Edits to a nanobody against ThiS

Our target was the thiamine biosynthesis protein ThiS: MNISVNGETREVAPGTALDTLVRTLTAAPSGVAAALNETVVPRAQWATTALSDGDRVEVLTAVQGG

Our starting binder was a nanobody of 126 residues: AVQLQASGGGFVQPGGSLRLSCAASGFTSVLSPYGWFRQAPGKEREFVSAIVGGIGITYYADSVKGRFTISRDNSKNTVYLQMNSLRAEDTATYYCARKKRAGEFNPGSESDYDVWGQGTQVTVSS

The two are predicted to dock like this:
Amino acid sequence: MNISVNGETREVAPGTALDTLVRTLTAAPSGVAAALNETVVPRAQWATTALSDGDRVEVLTAVQGG
Amino acid sequence: AVQLQASGGGFVQPGGSLRLSCAASGFTSVLSPYGWFRQAPGKEREFVSAIVGGIGITYYADSVKGRFTISRDNSKNTVYLQMNSLRAEDTATYYCARKKRAGEFNPGSESDYDVWGQGTQVTVSS
Repeated sequence: MNISVNGETREVAPGTALDTLVRTLTAAPSGVAAALNETVVPRAQWATTALSDGDRVEVLTAVQGG
Repeated sequence: AVQLQASGGGFVQPGGSLRLSCAASGFTSVLSPYGWFRQAPGKEREFVSAIVGGIGITYYADSVKGRFTISRDNSKNTVYLQMNSLRAEDTATYYCARKKRAGEFNPGSESDYDVWGQGTQVTVSS
């Protein structure tokens, strides 16, 4: 299925969870925020948030000290 | 294209208050960060404050903590800087900026911001 990540199309397996996607984008242990379809998803919910075809995902990683 | 319009500057006495506004036009991401920087004559531009859109995390330079408050309205296209207890050393041209795309972000680094507004002058003088 196709989703958008930070404005770019990406193909993922059907039923991919948000936490799986985030891990492919960054290895940072903290300072990571994610949104799905213009709604912020708390980190505790990433593993239980399944993606659907056409979803729009944004991921922001803040640098230490910033 | 995204454009930024900073406003709200002016002349104020020491101890006074001003509220700066930064209006963005064009598409913005819910996580898109906004920042305020300032430059006094003869000095380098310095970081003042930043806010991450959507989650409301704020950052402040030590020189303004407790006096300045950054906020955004629910429309996501306007950010404010409330400046209280103003001092002569706060006199500067204030610039708003933002990062268009999510990804890696350092609030205090000018190079992390892609879009800059024209400045608004703040003058604090007795």

The site spanned two target strands, A33 to A35 and E58 to T61, with nearby loops and the tail from A62 onward. In the starting design, the binder's CDR1 loop laid L31 across both strands, while CDR3 hydrogen-bonded to the target backbone. Numbering runs sequentially along each chain, not by an antibody scheme. Every structure and binding change here was computed, not measured.

We began with I55L in CDR2, where the isoleucine only grazed target A33 and V40. Taken on its own, the edit appeared neutral for predicted binding. Leucine settled against both residues, but the start remained the running best.

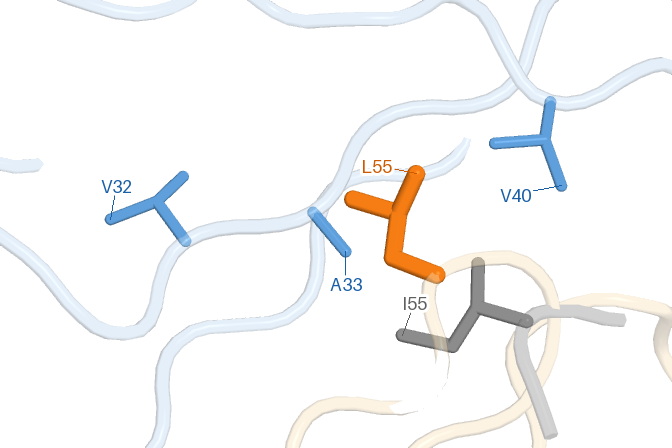
I55L beside target V32, A33 and V40, with the old side chain gray, the new one orange and the target blue. Dashes in these pictures mark polar contacts in a single prediction; some don't hold up in repeat predictions, and the text doesn't count them.

Next came F105S in CDR3. The phenylalanine rested on target L60 and made backbone hydrogen bonds with T61 and V63. The edit appeared detrimental to modelled binding and was dropped. No reliable pose emerged, but a small polar serine would presumably leave the hydrophobic L60 poorly covered.

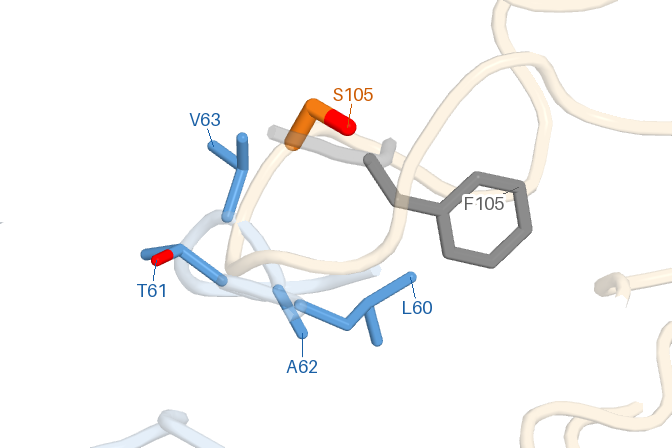
F105S laid onto the earlier pose, with target L60, T61, A62 and V63.

Step three combined S29Y, A102S and P107Y. Binder S29 hydrogen-bonded to target E58, A102 lay against it, and P107 had no steady partner. On this prediction, the trio would make binding little different, so it was not kept. Y29 now leaned on E58, S102 hydrogen-bonded to it, and Y107 met target V63 and Q64, with a backbone bond to V63. Binder L31, however, lost target V59 and L60, so gains and losses may have cancelled.

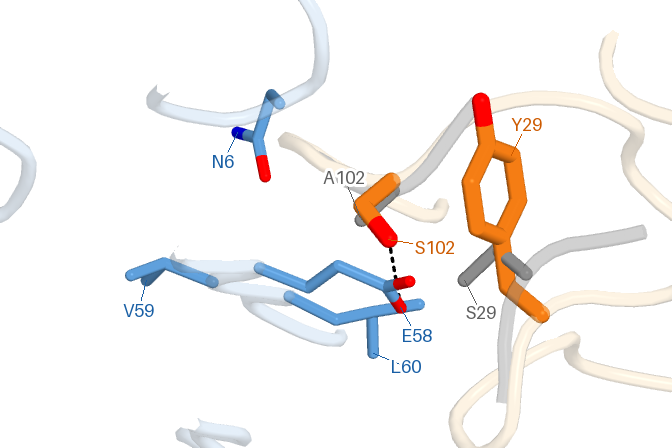
A102S and S29Y near target N6, E58, V59 and L60.

Then we had F105W, replacing the ring that sat on target L60. In this variant, the computed interaction was strengthened, giving a new running best. Tryptophan kept L60 and the backbone bonds to target T61 and V63, and also touched A62. Its broader ring probably covered this nonpolar patch more fully.

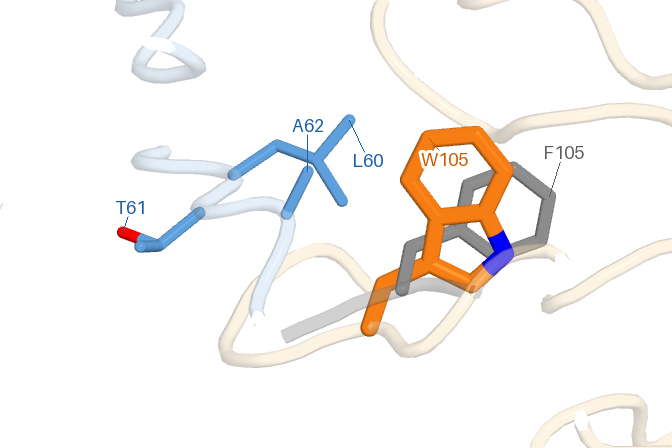
F105W beside target L60, T61 and A62.

Step five brought L31F, G103S and N106Y. Binder L31 lay across target A33 to A35, E58 and L60; G103 bonded to the backbone of target V59 and T61; and N106 touched target V63 and Q64. Together, the edits appeared to disfavor predicted binding strongly and were discarded. The binder could not be placed with confidence. Each edit added bulk, so crowding was plausible, but none could be singled out.

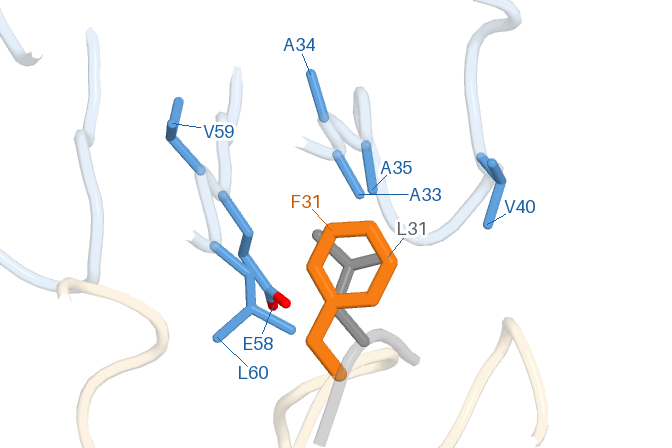
L31F among target A33 to A35, V40 and E58 to L60.

A102Y, G103R and E104D then changed three CDR3 neighbors, which respectively touched target L60, bonded to the V59 and T61 backbone, and rested on V63. The set appeared highly detrimental to modelled binding, and the running best stood. Without a dependable pose, we could only suspect that the loop no longer fitted along the target strand.

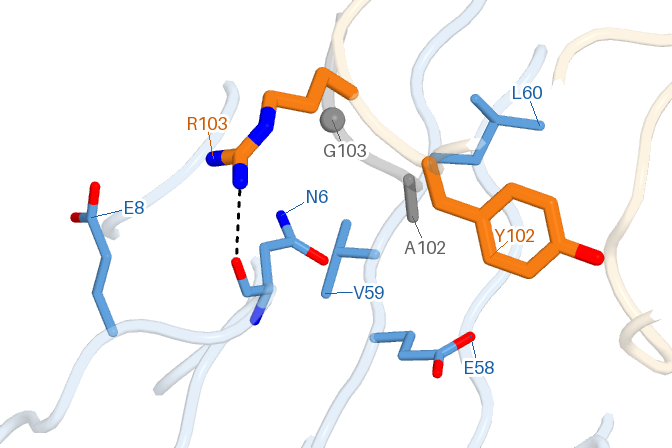
A102Y and G103R near target N6, E8 and E58 to L60.

Step seven, N106G, removed a side chain that lay against target V63 and Q64. On this prediction, binding would be much weaker, so asparagine stayed. There was no trustworthy pose to inspect. Glycine may have both given up those contacts and made CDR3 too flexible.

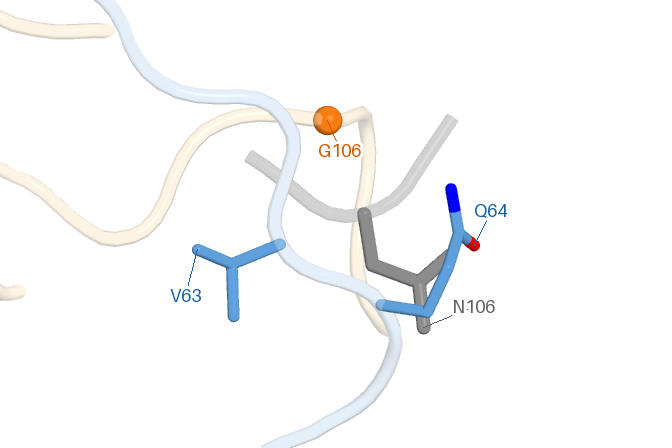
N106G beside target V63 and Q64.

V30H, I55Y and P107T arrived together. Binder V30 touched target E38, I55 touched target A33 and V40, and P107 had no lasting contact. In this variant, the computed interaction was greatly weakened, and the edits were set aside. The pose was uncertain. Rings in place of two aliphatic side chains might have fitted poorly, or losing proline might have loosened CDR3.

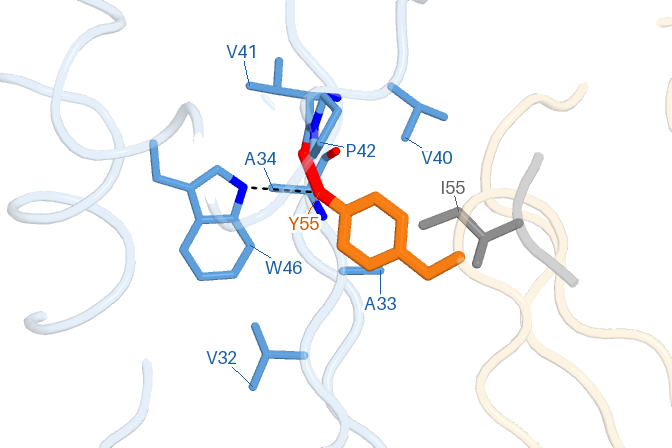
I55Y near target V32 to A34, V40 to P42 and W46.

Step nine tried I55L again, now with W105 present and the isoleucine seated on target A33 and V40. By itself, the edit appeared neutral for predicted binding and was not retained. Leucine held the same partners, suggesting that the patch was indifferent to where the side chain branched.

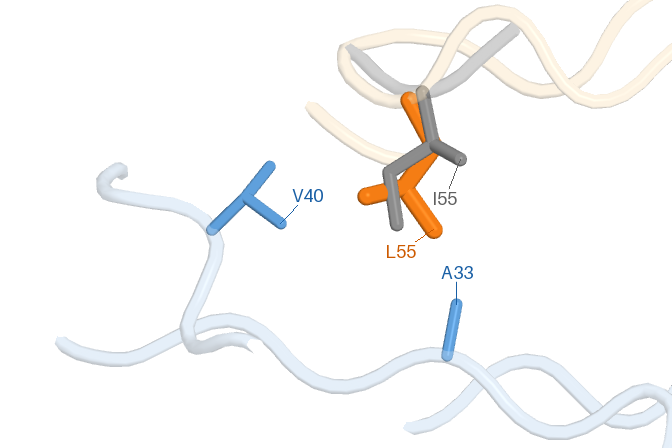
I55L beside target A33 and V40.

Next was E104I, at a CDR3 glutamate lying against target V63. The edit appeared beneficial to modelled binding and joined W105 in the running best. Isoleucine touched the same valine, so the likely gain was chemical: a hydrophobic side chain suits a nonpolar partner, whereas a carboxylate is costly to shield from water.

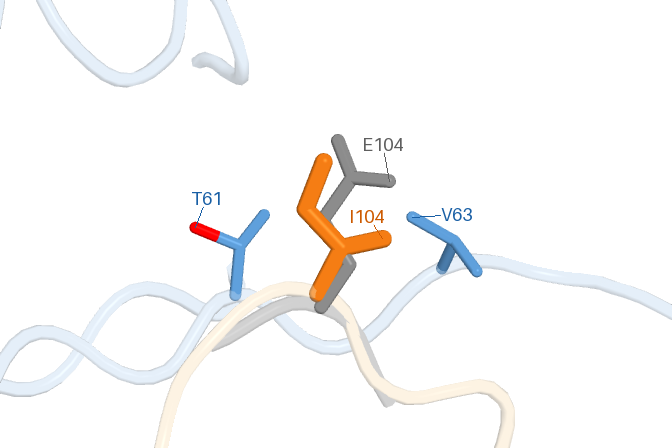
E104I beside target T61 and V63.

A102V enlarged a binder alanine that rested on target L60. On this prediction, it would make binding weaker, so alanine remained. Valine reached target E58, V59 and L60, and binder V30 picked up target V40. But binder L31 lost L60, and G103 lost its backbone bond to V59. The branched side chain may have wedged the backbones apart, a cost that extra contacts did not repay.

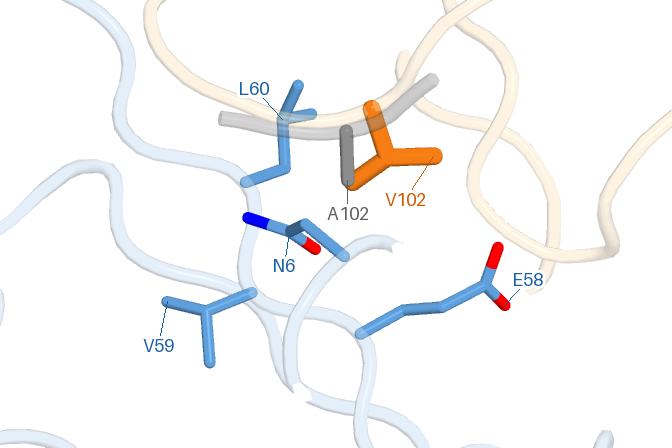
A102V near target N6, E58, V59 and L60.

Step twelve was W105F, where tryptophan covered target L60 and A62 and made backbone bonds with T61 and V63. In this variant, the computed interaction was weakened, and tryptophan was kept. Phenylalanine retained all those partners, so simply reaching A62 could not explain the difference. Elsewhere, binder L31 lost L60, while binder I55, Y59 and I104 gained target A33, A62 and T61, respectively. Ring area remained the likelier explanation.

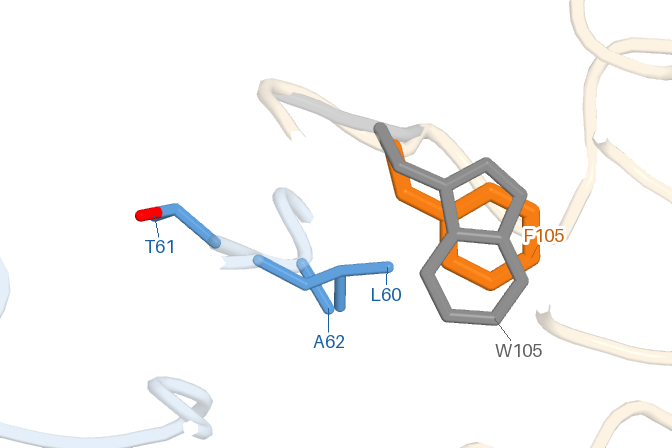
W105F beside target L60, T61 and A62.

I55V shortened a CDR2 side chain that now touched only target V40. Taken alone, it appeared neutral for predicted binding, leaving the running best unchanged. Valine still met V40, binder L31 gained target V59, and binder Y59 gained target A62. Position 55 seemed to accept any of these three aliphatic residues.

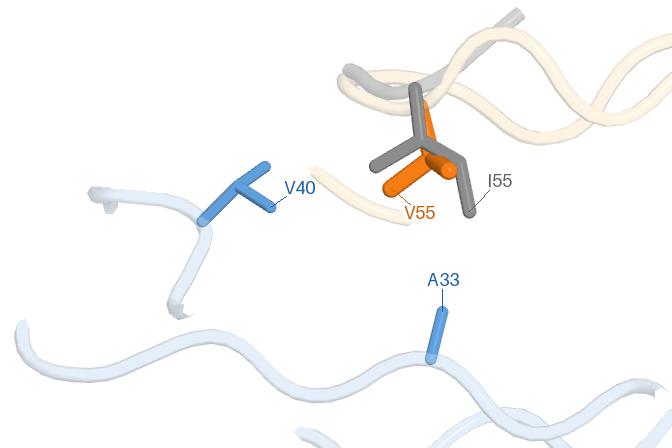
I55V beside target A33 and V40.

Then G103R was tried alone, at the glycine bonded to the backbone of target V59 and T61. Binding was predicted to be weaker, and the edit was dropped. Arginine touched target N6 and kept the T61 bond but lost the one to V59. Binder L31 and A102 came off target L60, and I55 came off V40, although binder V30 gained V40 and I57 gained target G31 and V32. The binder had apparently shifted to make room.

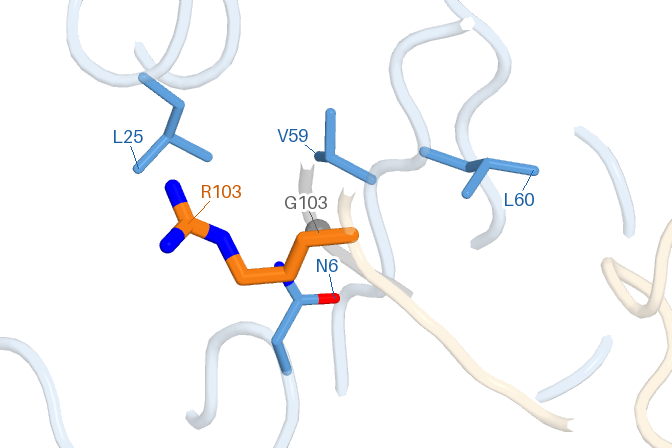
G103R near target N6, L25, V59 and L60.

G103S put a smaller side chain at that same backbone pairing with target V59 and T61. Here the computed interaction was greatly weakened, so glycine stayed. No convincing pose was found, and contacts could not explain why serine fared worse than arginine. Both results suggested that the pairing needed glycine's close approach or its unusual backbone freedom.

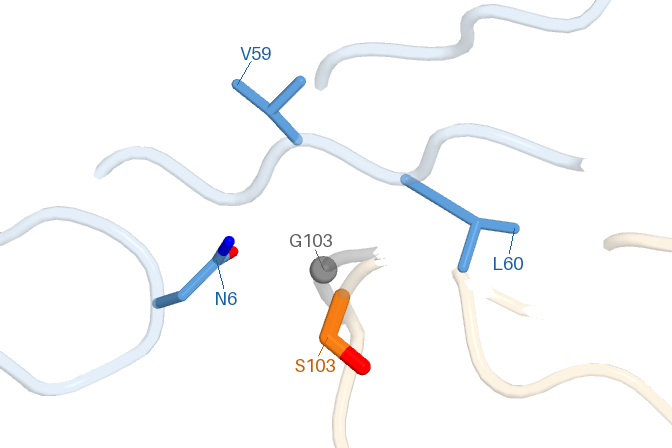
G103S near target N6, V59 and L60.

G54M changed a CDR2 glycine that just brushed target V40. On its own, it appeared neutral for predicted binding and was not carried forward. Methionine likewise only skimmed V40, probably burying little surface, while binder R101 gained a hydrogen bond to the backbone of target N6.

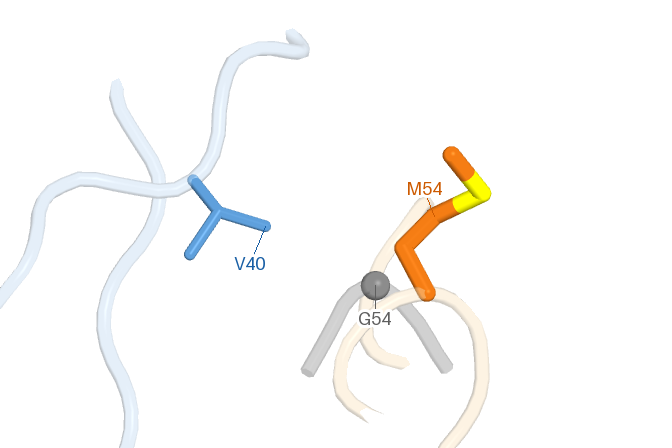
G54M beside target V40.

Step seventeen combined S29D, G53P and R101Y. Binder S29 hydrogen-bonded to target E58, G53 had no steady partner, and R101 scarcely reached target N6. The combination appeared beneficial to modelled binding and became the running best. D29 formed a salt bridge with target R56, though it also lay against the like-charged E58. Y101 rested on target N6 and G7, while P53 made no steady contact. The charge pair, the ring packing or a stiffer CDR2 could each have helped, but none was tested alone.

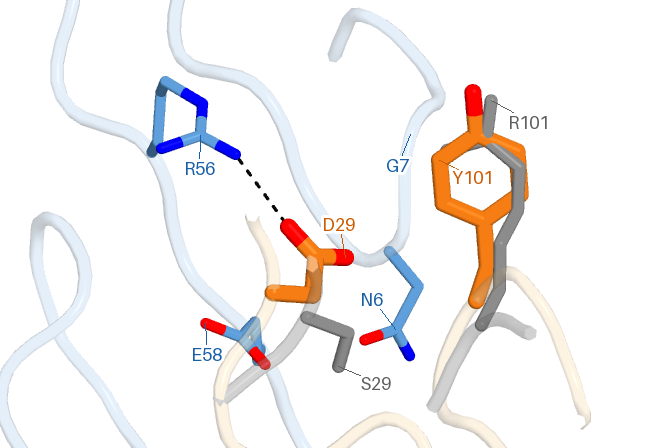
S29D and R101Y near target N6, G7, R56 and E58.

That design was the best overall, carrying S29D, G53P, R101Y, E104I and F105W. Its predicted binding was far better than the start's, with moderate confidence in the modelled interface.

Its sequence was: AVQLQASGGGFVQPGGSLRLSCAASGFTDVLSPYGWFRQAPGKEREFVSAIVPGIGITYYADSVKGRFTISRDNSKNTVYLQMNSLRAEDTATYYCARKKYAGIWNPGSESDYDVWGQGTQVTVSS

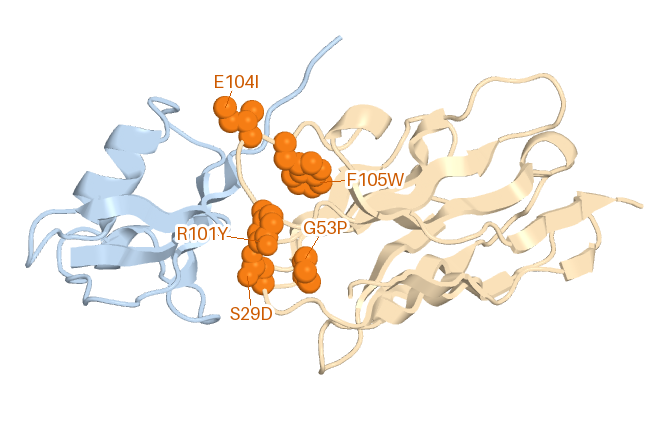
The whole final complex, with the target pale blue, the binder pale orange and side chains that differ from the start as orange spheres.

So what did ThiS want from a binder? The predictions favored a CDR3 paired with the backbone of target V59, T61 and V63. That meant a small residue at binder position 102, glycine at 103, hydrophobic isoleucine at 104, a broad tryptophan ring at 105 and asparagine retained at 106. Binder L31, P33 and V52 completed the nonpolar cover over target L60, and position 55 accepted isoleucine, leucine or valine. Aspartate at 29, proline at 53 and tyrosine at 101 were favored as a group. The predictions argued against branching at 102, adding a side chain at 103, shrinking 105 or stripping 106 to glycine.